Client: Which surface of the target does this antibody Fv cover?

Consultant: The target is a bacterial polymerase beta nucleotidyltransferase domain-containing protein. The light chain covers a helix rich in basic residues and the C-terminal strand. The heavy chain reaches across neighboring strands and loops to a patch of leucines.

Client: Here is the target sequence: MKFEIKENLKNLRLETIEDLKRFLKEFFKNEQVNIYLFGSRAREDNTPFSDVDIGFLADHDISDKLVLLREVLEESNFPYKVDLVDLSSNGELLKIALKEGKRWL

And the starting binder: VH: EVQLVQSGAEVKKPGSSVKVSCKASGYSFSKSIISWVRQAPGQGLEWMGEIITRYGVLYYAQKFQGRVTITADESTSTAYMELSSLRSEDTAVYYCARSTQSDGELYDYWGQGTLVTVSS VL: NFMLTQPHSVSESPGKTVTISCTRSSGSIADDYVQWYQQRPGSAPTTVIYRDDNRPSGVPDRFSGSIDSSSNSASLTISGLKTEDEADYYCQSWDSNVEEYVFGGGTKLTVL

This is the structural model for those sequences.
């Protein structure tokens, strides 16, 4: 079964890191989840083409939504590799994301 | 049922410090974000900072950086806000509010407020 | 850092509709979630809207939130005004660049 992409998401430009943030805001608007940028871009020691490490913290299972998000990003022309991490079940990565990361949403 | 109960009103001299407590009951304190918001008489709301209680992760408003210290004690389910070098402009009601790590935008419970009066 | 600007006061009659604006000074209002709080005199604030347009449990559906990117503003709309809606209203948004919440200056709603 394919998940239906909301009409407002189809109209969003997805070219820059800032575009990614806006896209994620709309994609998760009805999900109770906080979103963190972490890794080299959060530490500000990245190169211009470094991967974008995104962490998700929720009190409920978001695995199906993350599968859909990976598919949408892979099918897009977004120029950066995005690493999507569910922080809810990985305490070590959660500590890193909270300590070194930047809360986006 | 979740409750946030704050310590009582305080009268302070300029240059001193105040430490306001916010005790939580009715759920796991470790899954909370405790935020501090103040309101001077006749004025609007000012966000001061917050703590993600489980990991001790802190965010402070730039205005209060260097004067505010927020802490949490999981063993007593209590968060604290300490404001130093008090001035008359710090006279305000200080509120704590609770949200969760996954929904930090929703303050679903508020403390009753603590009046701190700084008089010269 | 951005600021959020609200009108100082608004008034309207019972049964009518009021809209309270919240204009962001720099960057896009659409980039960060907007919350709305109601505060009656002598009471702690309560959330009436979060994440732009969501209502917490117990908030009547006559309260609604919206975002207008063209004016760079958020709005709280209250339809079917009741005298109990007379309160101060604050918008709020997260500034992800400096990692702090920003409140608007507040709007006093009078129901005549």
């Amino acid at each position: 079964m394919k998940f239906e992409i909301k009409e407002n998401l189809k109209n969003l430009r997805l070219e820059t890191i800032e575009d990614l943030k806006r896209f994620l805001k709309e994609f998760f608007k009805n999900e109770q989840v906080n979103i963190y940028l972490f890794g080299s871009r959060a530490r500000e020691d990245n190169t211009p083409f470094s991967d974008v490490d995104i962490g998700f913290l929720a009190d409920h299972d978001i695995s199906d939504k993350l599968v859909l998000l990976r598919e949408v990003l892979e099918e897009s022309n977004f120029p950066y590799k995005v690493d999507l991490v569910d922080l809810s079940s990985n305490g070590e990565l959660l500590k890193i994301a909270l300590k070194e990361g930047k809360r986006w949403l | 049922e979740v409750q946030l109960v704050q310590s009582g009103a305080e009268v302070k001299k300029p240059g001193s410090s105040v430490k306001v407590s916010c005790k939580a009951s009715g759920y796991s304190f470790s899954k909370s974000i405790i935020s501090w918001v103040r309101q001077a008489p006749g004025q609007g709301l000012e966000w001061m900072g917050e703590i993600i209680t489980r990991y001790g992760v802190l965010y402070y408003a730039q205005k209060f950086q260097g004067r505010v210290t927020i802490t949490a004690d999981e063993s007593t389910s209590t968060a604290y806000m300490e404001l130093s070098s008090l001035r008359s402009e710090d006279t305000a009601v200080y509120y704590c509010a609770r949200s969760t790590q996954s929904d930090g935008e929703l303050y679903d419970y508020w403390g009753q407020g603590t009046l701190v009066t700084v008089s010269s | 850092n951005f600021m959020l600007t609200q009108p100082h006061s608004v008034s309207e009659s019972p049964g009518k509709t009021v809209t309270i604006s919240c204009t962001r000074s720099s960057g896009s209002i659409a980039d960060d979630y907007v919350q709305w709080y109601q505060q009656r005199p002598g009471s702690a604030p309560t959330t009436v809207i979060y994440r732009d347009d969501n209502r917490p449990s117990g908030v009547p559906d006559r309260f609604s939130g919206s975002i207008d990117s063209s004016s760079n503003s958020a709005s709280l709309t209250i339809s079917g005004l009741k005298t109990e809606d007379e309160a101060d209203y604050y918008c709020q948004s997260w500034d992800s660049n400096v990692e702090e919440y920003v409140f608007g200056g507040g709007t006093k709603l009078t129901v005549l």

How should I read your answers?

Consultant: Every structure, gain, loss and unchanged result here is a computational estimate, not a measurement. Binder residues carry H: for heavy or L: for light, numbered sequentially along each chain, while target residues have no prefix. Each candidate is compared with the parent, the best design so far.

Client: What does H:E105→T in CDR-H3 do?

Consultant: It is predicted to improve binding, and this candidate becomes the parent. The glutamate forms a salt bridge with R103, which threonine only grazes, while L:Y33 gains contact with K29. H:E50 also pairs with R103 in the starting design, so a second acid there may be unnecessary.

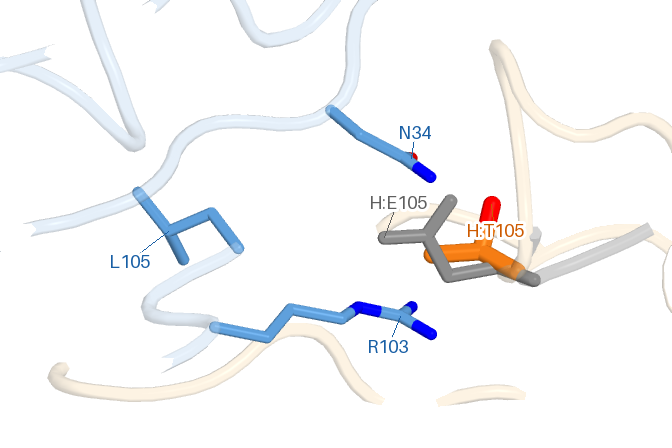
H:E105→T near N34, R103 and L105, with the old side chain gray, the new one orange and target residues blue. The close-ups each come from a single predicted structure, whose polar contacts are dashed; the text goes by what most predictions agree on, which may be fewer bonds.

Client: What about L:R51→I in CDR-L2?

Consultant: Predicted affinity is lower, so the arginine stays. It hydrogen-bonds to the backbone of F28, E31 and V33. Isoleucine still rests against K29, but its side chain cannot donate hydrogen bonds. CDR-H3 also loses backbone bonds to V33 and N34, suggesting that the arginine helps hold this target loop against both chains.

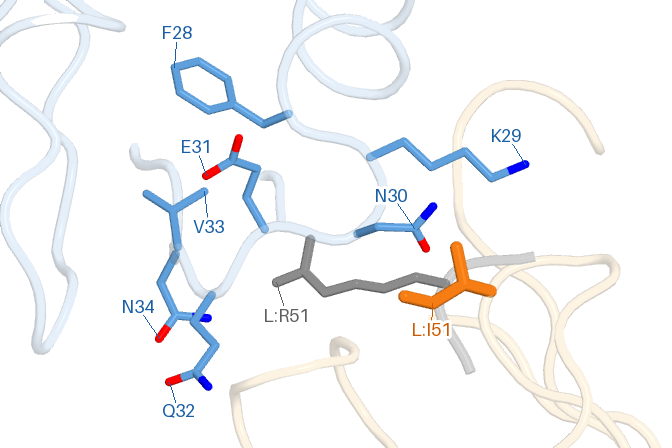
L:R51→I beside the target stretch from F28 to N34.

Client: And H:Y55→N in CDR-H2?

Consultant: That mutation is predicted to weaken binding and is dropped. Tyrosine lies against L94 and L98, with a backbone hydrogen bond to K99, whereas asparagine hardly reaches L98. A small polar group probably covers these leucines poorly.

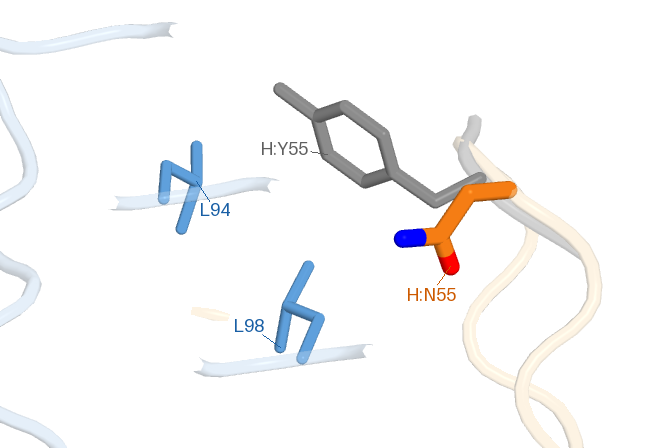
H:Y55→N with target residues L94 and L98.

Client: How does H:I33→Q + H:Y55→F + H:S102→R fare?

Consultant: The predicted effect is positive, and all three are carried forward. H:F55 keeps an aromatic ring, now against L57, S88 and L94. In CDR-H1, H:Q33 brushes Q32 and N34, where isoleucine only brushes N34. H:R102 gives up serine's backbone pairing with V33 and N34 and merely skims E31. Elsewhere, H:Y59 gains a hydrogen bond to Y36 and contact with R103. The interface rearranges, and no single mutation can take the credit.

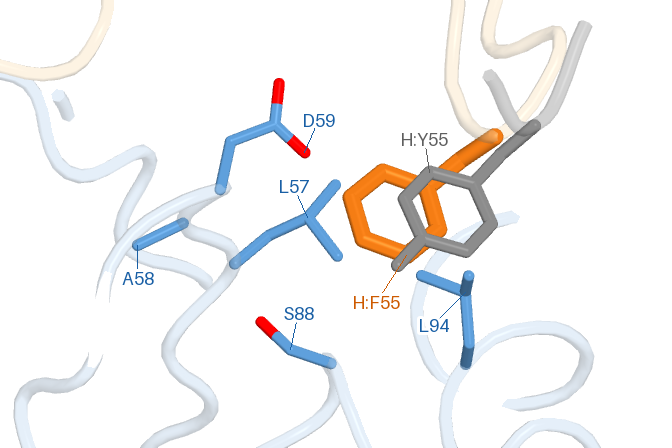
H:Y55→F near L57, S88 and L94, with the old binder laid onto the new pose.

Client: What happens with L:W94→N in CDR-L3?

Consultant: A large predicted loss, so the parent stands. Tryptophan both lies against R103 and hydrogen-bonds to its backbone, while asparagine makes only glancing contact with R103 and W104. H:F55 also shifts, and H:Y59 loses its bond to Y36. The indole's combination of a broad face and a donor seems to anchor the binder on this strand.

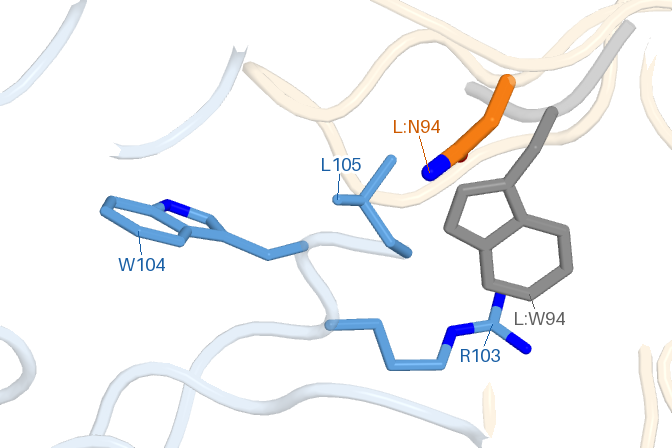
L:W94→N beside R103, W104 and L105.

Client: And L:E99→W in the same loop?

Consultant: It is predicted to impair binding severely and is not kept. Glutamate hydrogen-bonds to the R103 backbone. Tryptophan trades that bond for contact with Y36, G101, K102 and R103, while L:S96 loses W104 and L:N97 loses its bond to K102. The added bulk may disturb the loop's fit despite touching more of the target.

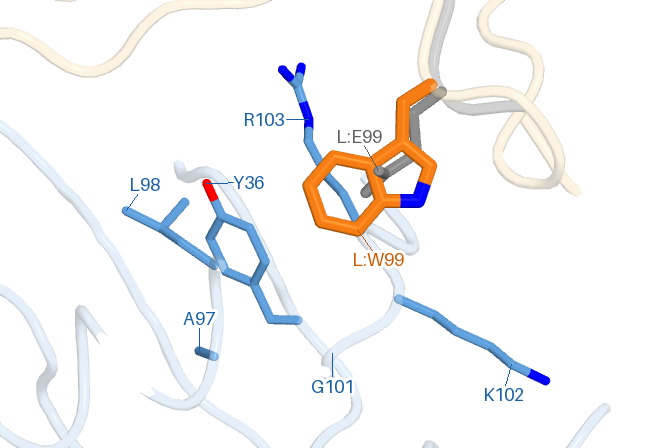
L:E99→W among Y36, G101, K102 and R103.

Client: What does H:F55→N give?

Consultant: Predicted affinity is much lower, and phenylalanine remains. Its contacts with L57, S88 and L94 give way to a faint touch on L98. Asparagine now compares poorly with both aromatic residues here, which suggests that the patch needs a sizable hydrophobic partner.

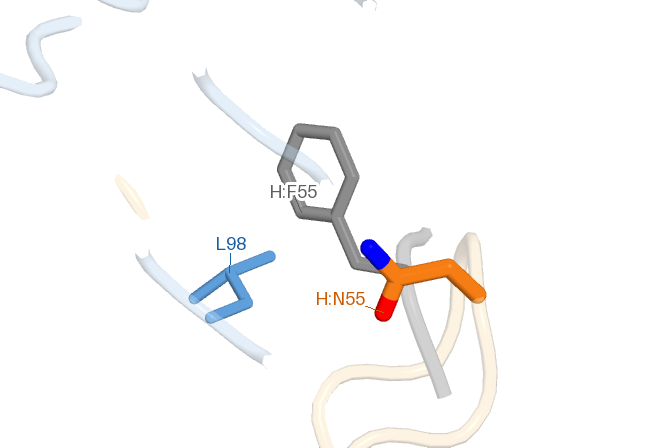
H:F55→N near L98, with the old binder laid onto the new pose.

Client: How about H:R54→L + L:D32→G + L:E99→N?

Consultant: The predicted effect is negative, so none is adopted. In CDR-H2, leucine touches D59 as arginine does, and L:N99 preserves the bond to the R103 backbone. In CDR-L1, glycine keeps the backbone bond to K25 but removes aspartate's salt bridge with K21, and L:S96 loses its bond to that lysine too. Leaving K21 without these partners is a plausible cost, though the mutations are not separated.

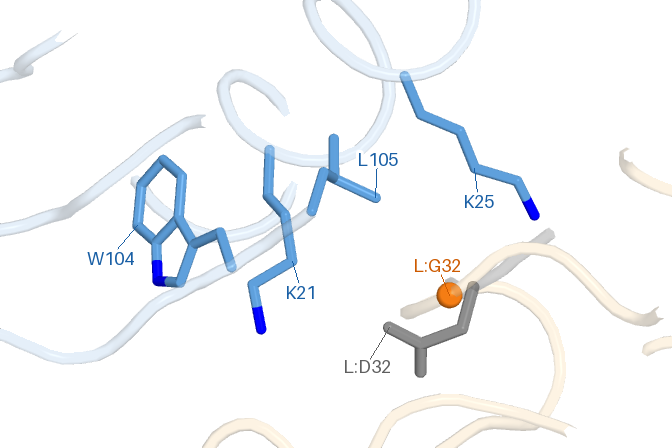
L:D32→G with K21, K25, W104 and L105.

Client: What is the result for H:S30→H + L:Y101→E?

Consultant: The pair is predicted to weaken binding and is set aside. Histidine in CDR-H1 loses serine's marginal contact with D59. In CDR-L3, glutamate replaces tyrosine's hydrogen bond to R103 with a salt bridge, but the bridge from H:E50 disappears and H:F55 shifts. The acids may compete for one arginine, although the histidine could also contribute.

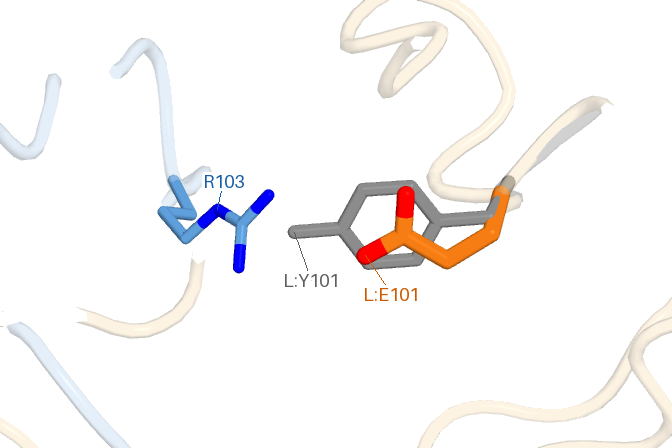
L:Y101→E beside R103, with the old binder laid onto the new pose.

Client: And H:Q101→Y + L:A30→G + L:Y33→F?

Consultant: This candidate is a predicted loss, leaving the parent in place. In CDR-H3, tyrosine meets L57, A58 and D59, where glutamine meets Q32 and D59. In CDR-L1, glycine retains the backbone bond to K25. L:F33 still sits against K25, K29 and L105, but lacks the hydroxyl that bonds to the K25 backbone. That bond may matter, but this combination cannot isolate it.

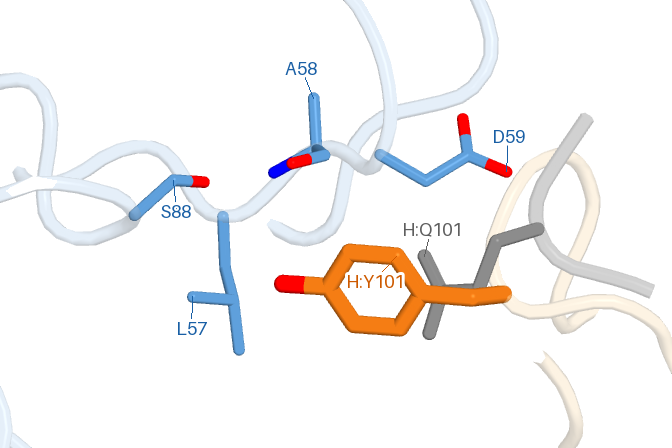
H:Q101→Y near L57, A58 and D59, with the old binder laid onto the new pose.

Client: What comes of H:V57→Y + H:D103→N + L:D52→Q?

Consultant: A large predicted loss, with no reliable placement of the binder, so the candidate is discarded. In the parent, H:V57 in CDR-H2 contacts L98, H:D103 in CDR-H3 grazes N30, and L:D52 in CDR-L2 forms a salt bridge with K25. Crowding near L98 or losing the charge pair could be responsible, but the new contacts are unknown.

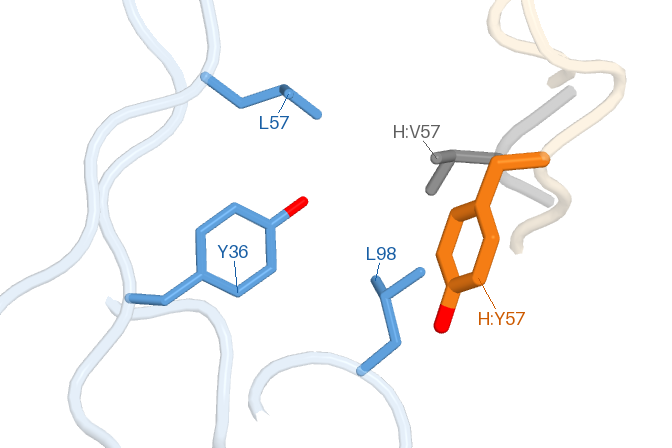
H:V57→Y near Y36, L57 and L98, with the candidate laid onto the parent's pose.

Client: What does L:E99→D do?

Consultant: Predicted affinity is lower, and glutamate stays. Aspartate keeps both the charge and the bond to the R103 backbone, yet H:F55 loses L94 and L:R51 no longer rests against K29. A shorter side chain might tug the binder out of position, but the local contacts do not explain the result.

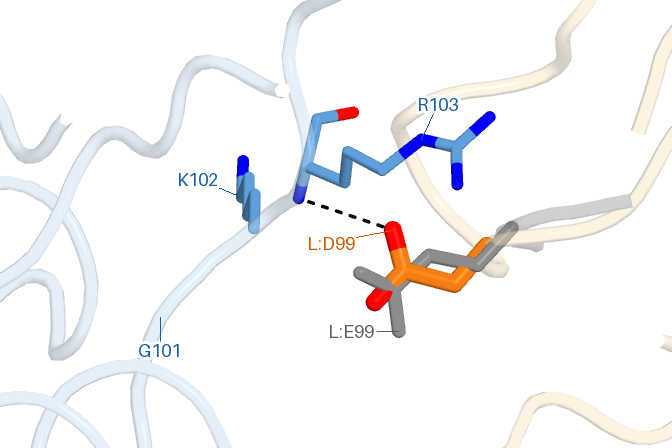
L:E99→D alongside G101, K102 and R103.

Client: And L:S96→D, also in CDR-L3?

Consultant: Predicted binding is essentially unchanged, so serine is retained. Aspartate replaces a hydrogen bond to K21 with salt bridges to K21 and K102, and still contacts W104. The cost of stripping water from these charges may offset their attraction.

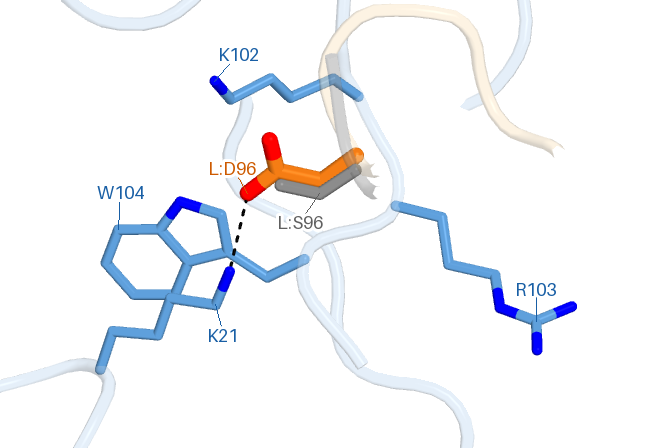
L:S96→D with K21, K102 and W104.

Client: How does L:Y33→H compare with the parent?

Consultant: It is predicted to impair binding and is not adopted. Histidine preserves the bond to the K25 backbone and the contacts with K25 and K29, but loses L105. Tyrosine's larger ring appears useful for spanning the gap between the helix and the target's C-terminus.

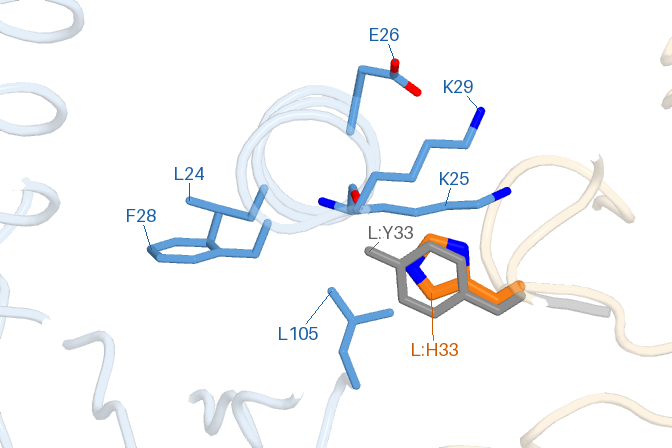
L:Y33→H among K25, K29 and L105.

Client: What about H:T100→R + L:D32→Q?

Consultant: The predicted effect is neutral, and the parent stands. In CDR-H3, arginine only skims Q32, as threonine does. L:Q32 loses the salt bridge with K21, keeps the backbone bond to K25 and adds a hydrogen bond to the W104 backbone. One polar interaction may compensate for the other, so that salt bridge does not look indispensable.

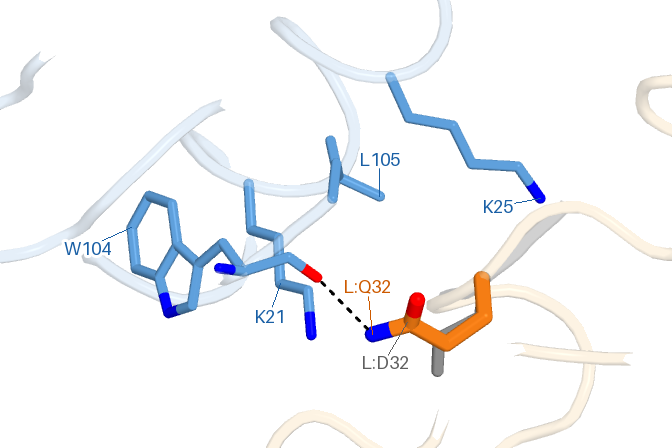
L:D32→Q near K21, K25 and W104.

Client: What does H:Q101→Y do alone?

Consultant: It is predicted to weaken binding, so glutamine remains. Tyrosine keeps contact with D59 but loses Q32, and L:N97 loses its bond to K102. Both candidates carrying this tyrosine lack its predecessor's contact with Q32, suggesting that the flexible amide suits these polar loops better.

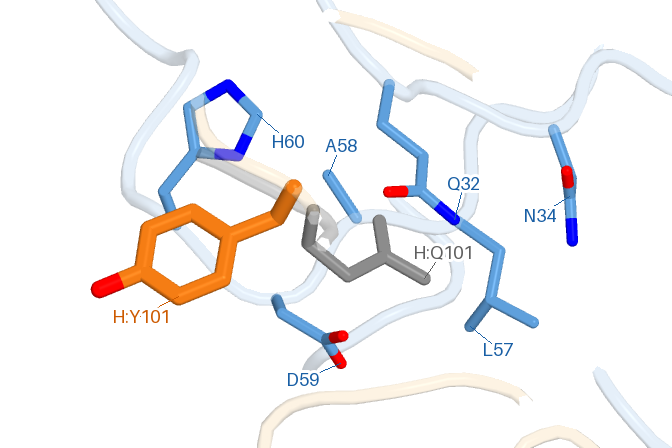
H:Q101→Y with Q32, N34 and the stretch from L57 to H60.

Client: And L:Y33→Q + L:W94→A?

Consultant: The predicted effect is strongly negative, and both aromatics stay. Glutamine has only a fleeting contact with K25, while alanine touches L105 but gives up tryptophan's hold on R103. L:A30 and L:D32 also lose their backbone bonds to K25. New heavy-chain contacts, including a salt bridge from H:R102 to D59, apparently cannot compensate. Earlier single mutations suggest that both positions matter, though their shares here are unknown.

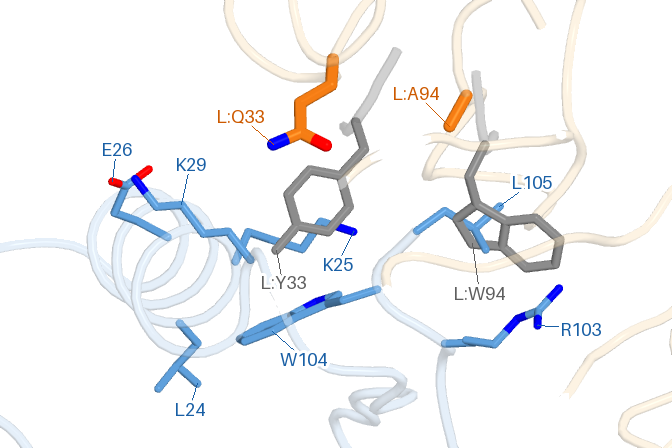
L:Y33→Q + L:W94→A near K25, K29, R103 and L105.

Client: What happens with H:S99→T + H:T100→G in CDR-H3?

Consultant: The pair is predicted to strengthen binding and is carried forward. H:T99 settles against Q32, where serine has no stable contact, and glycine gives up only a marginal touch on that residue. H:R102 now pairs backbone to backbone with Q32, H:Q33 hydrogen-bonds to N34, and H:K31 meets D59. Threonine's extra methyl and glycine's flexibility may help the loop fit, but their effects cannot be separated.

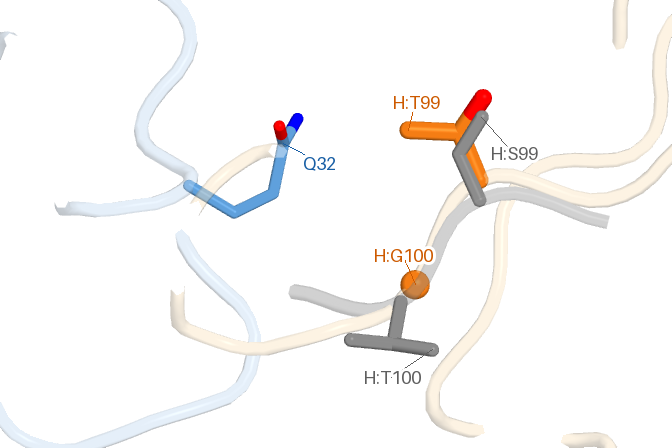
H:S99→T + H:T100→G beside target residue Q32.

Client: Which design is best overall?

Consultant: The one carrying H:I33→Q + H:Y55→F + H:S99→T + H:T100→G + H:S102→R + H:E105→T, with the light chain unchanged. It shows a large predicted gain over the start, and its interface is modelled with confidence.

Its sequence is: VH: EVQLVQSGAEVKKPGSSVKVSCKASGYSFSKSQISWVRQAPGQGLEWMGEIITRFGVLYYAQKFQGRVTITADESTSTAYMELSSLRSEDTAVYYCARTGQRDGTLYDYWGQGTLVTVSS VL: NFMLTQPHSVSESPGKTVTISCTRSSGSIADDYVQWYQQRPGSAPTTVIYRDDNRPSGVPDRFSGSIDSSSNSASLTISGLKTEDEADYYCQSWDSNVEEYVFGGGTKLTVL

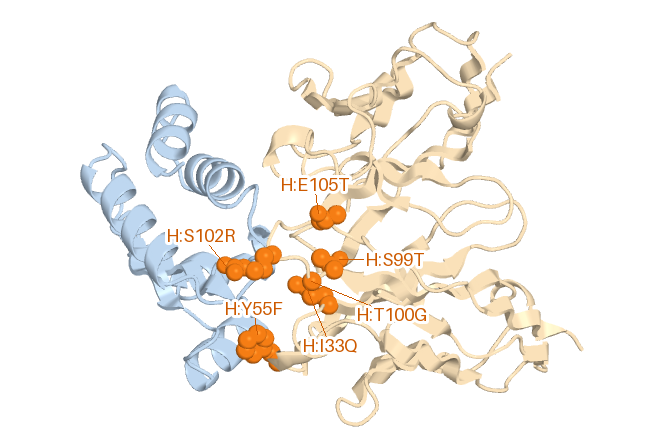
The whole final complex, with the target pale blue, the binder pale orange and side chains that differ from the start as orange spheres.

Client: So what does this target want from a binder?

Consultant: The predictions favor aromatic anchors: H:F55 against L57 and L94, L:W94 on R103, and L:Y33 spanning K25, K29 and L105. They also favor side chains that bond to the target's backbone, especially arginine at L:R51 and glutamate at L:E99. In CDR-H3, they favor H:T99 together with H:G100 near Q32, and threonine over glutamate at H:T105.

Around these anchors, the best model pairs light-chain acids with K21, R22, K25 and K29, and H:E50 with R103. Extra salt bridges bring no predicted gain in these candidates. The predictions argue against shrinking the aromatic anchors, crowding more acids around R103, or putting bulky rings in place of L:E99 and H:Q101.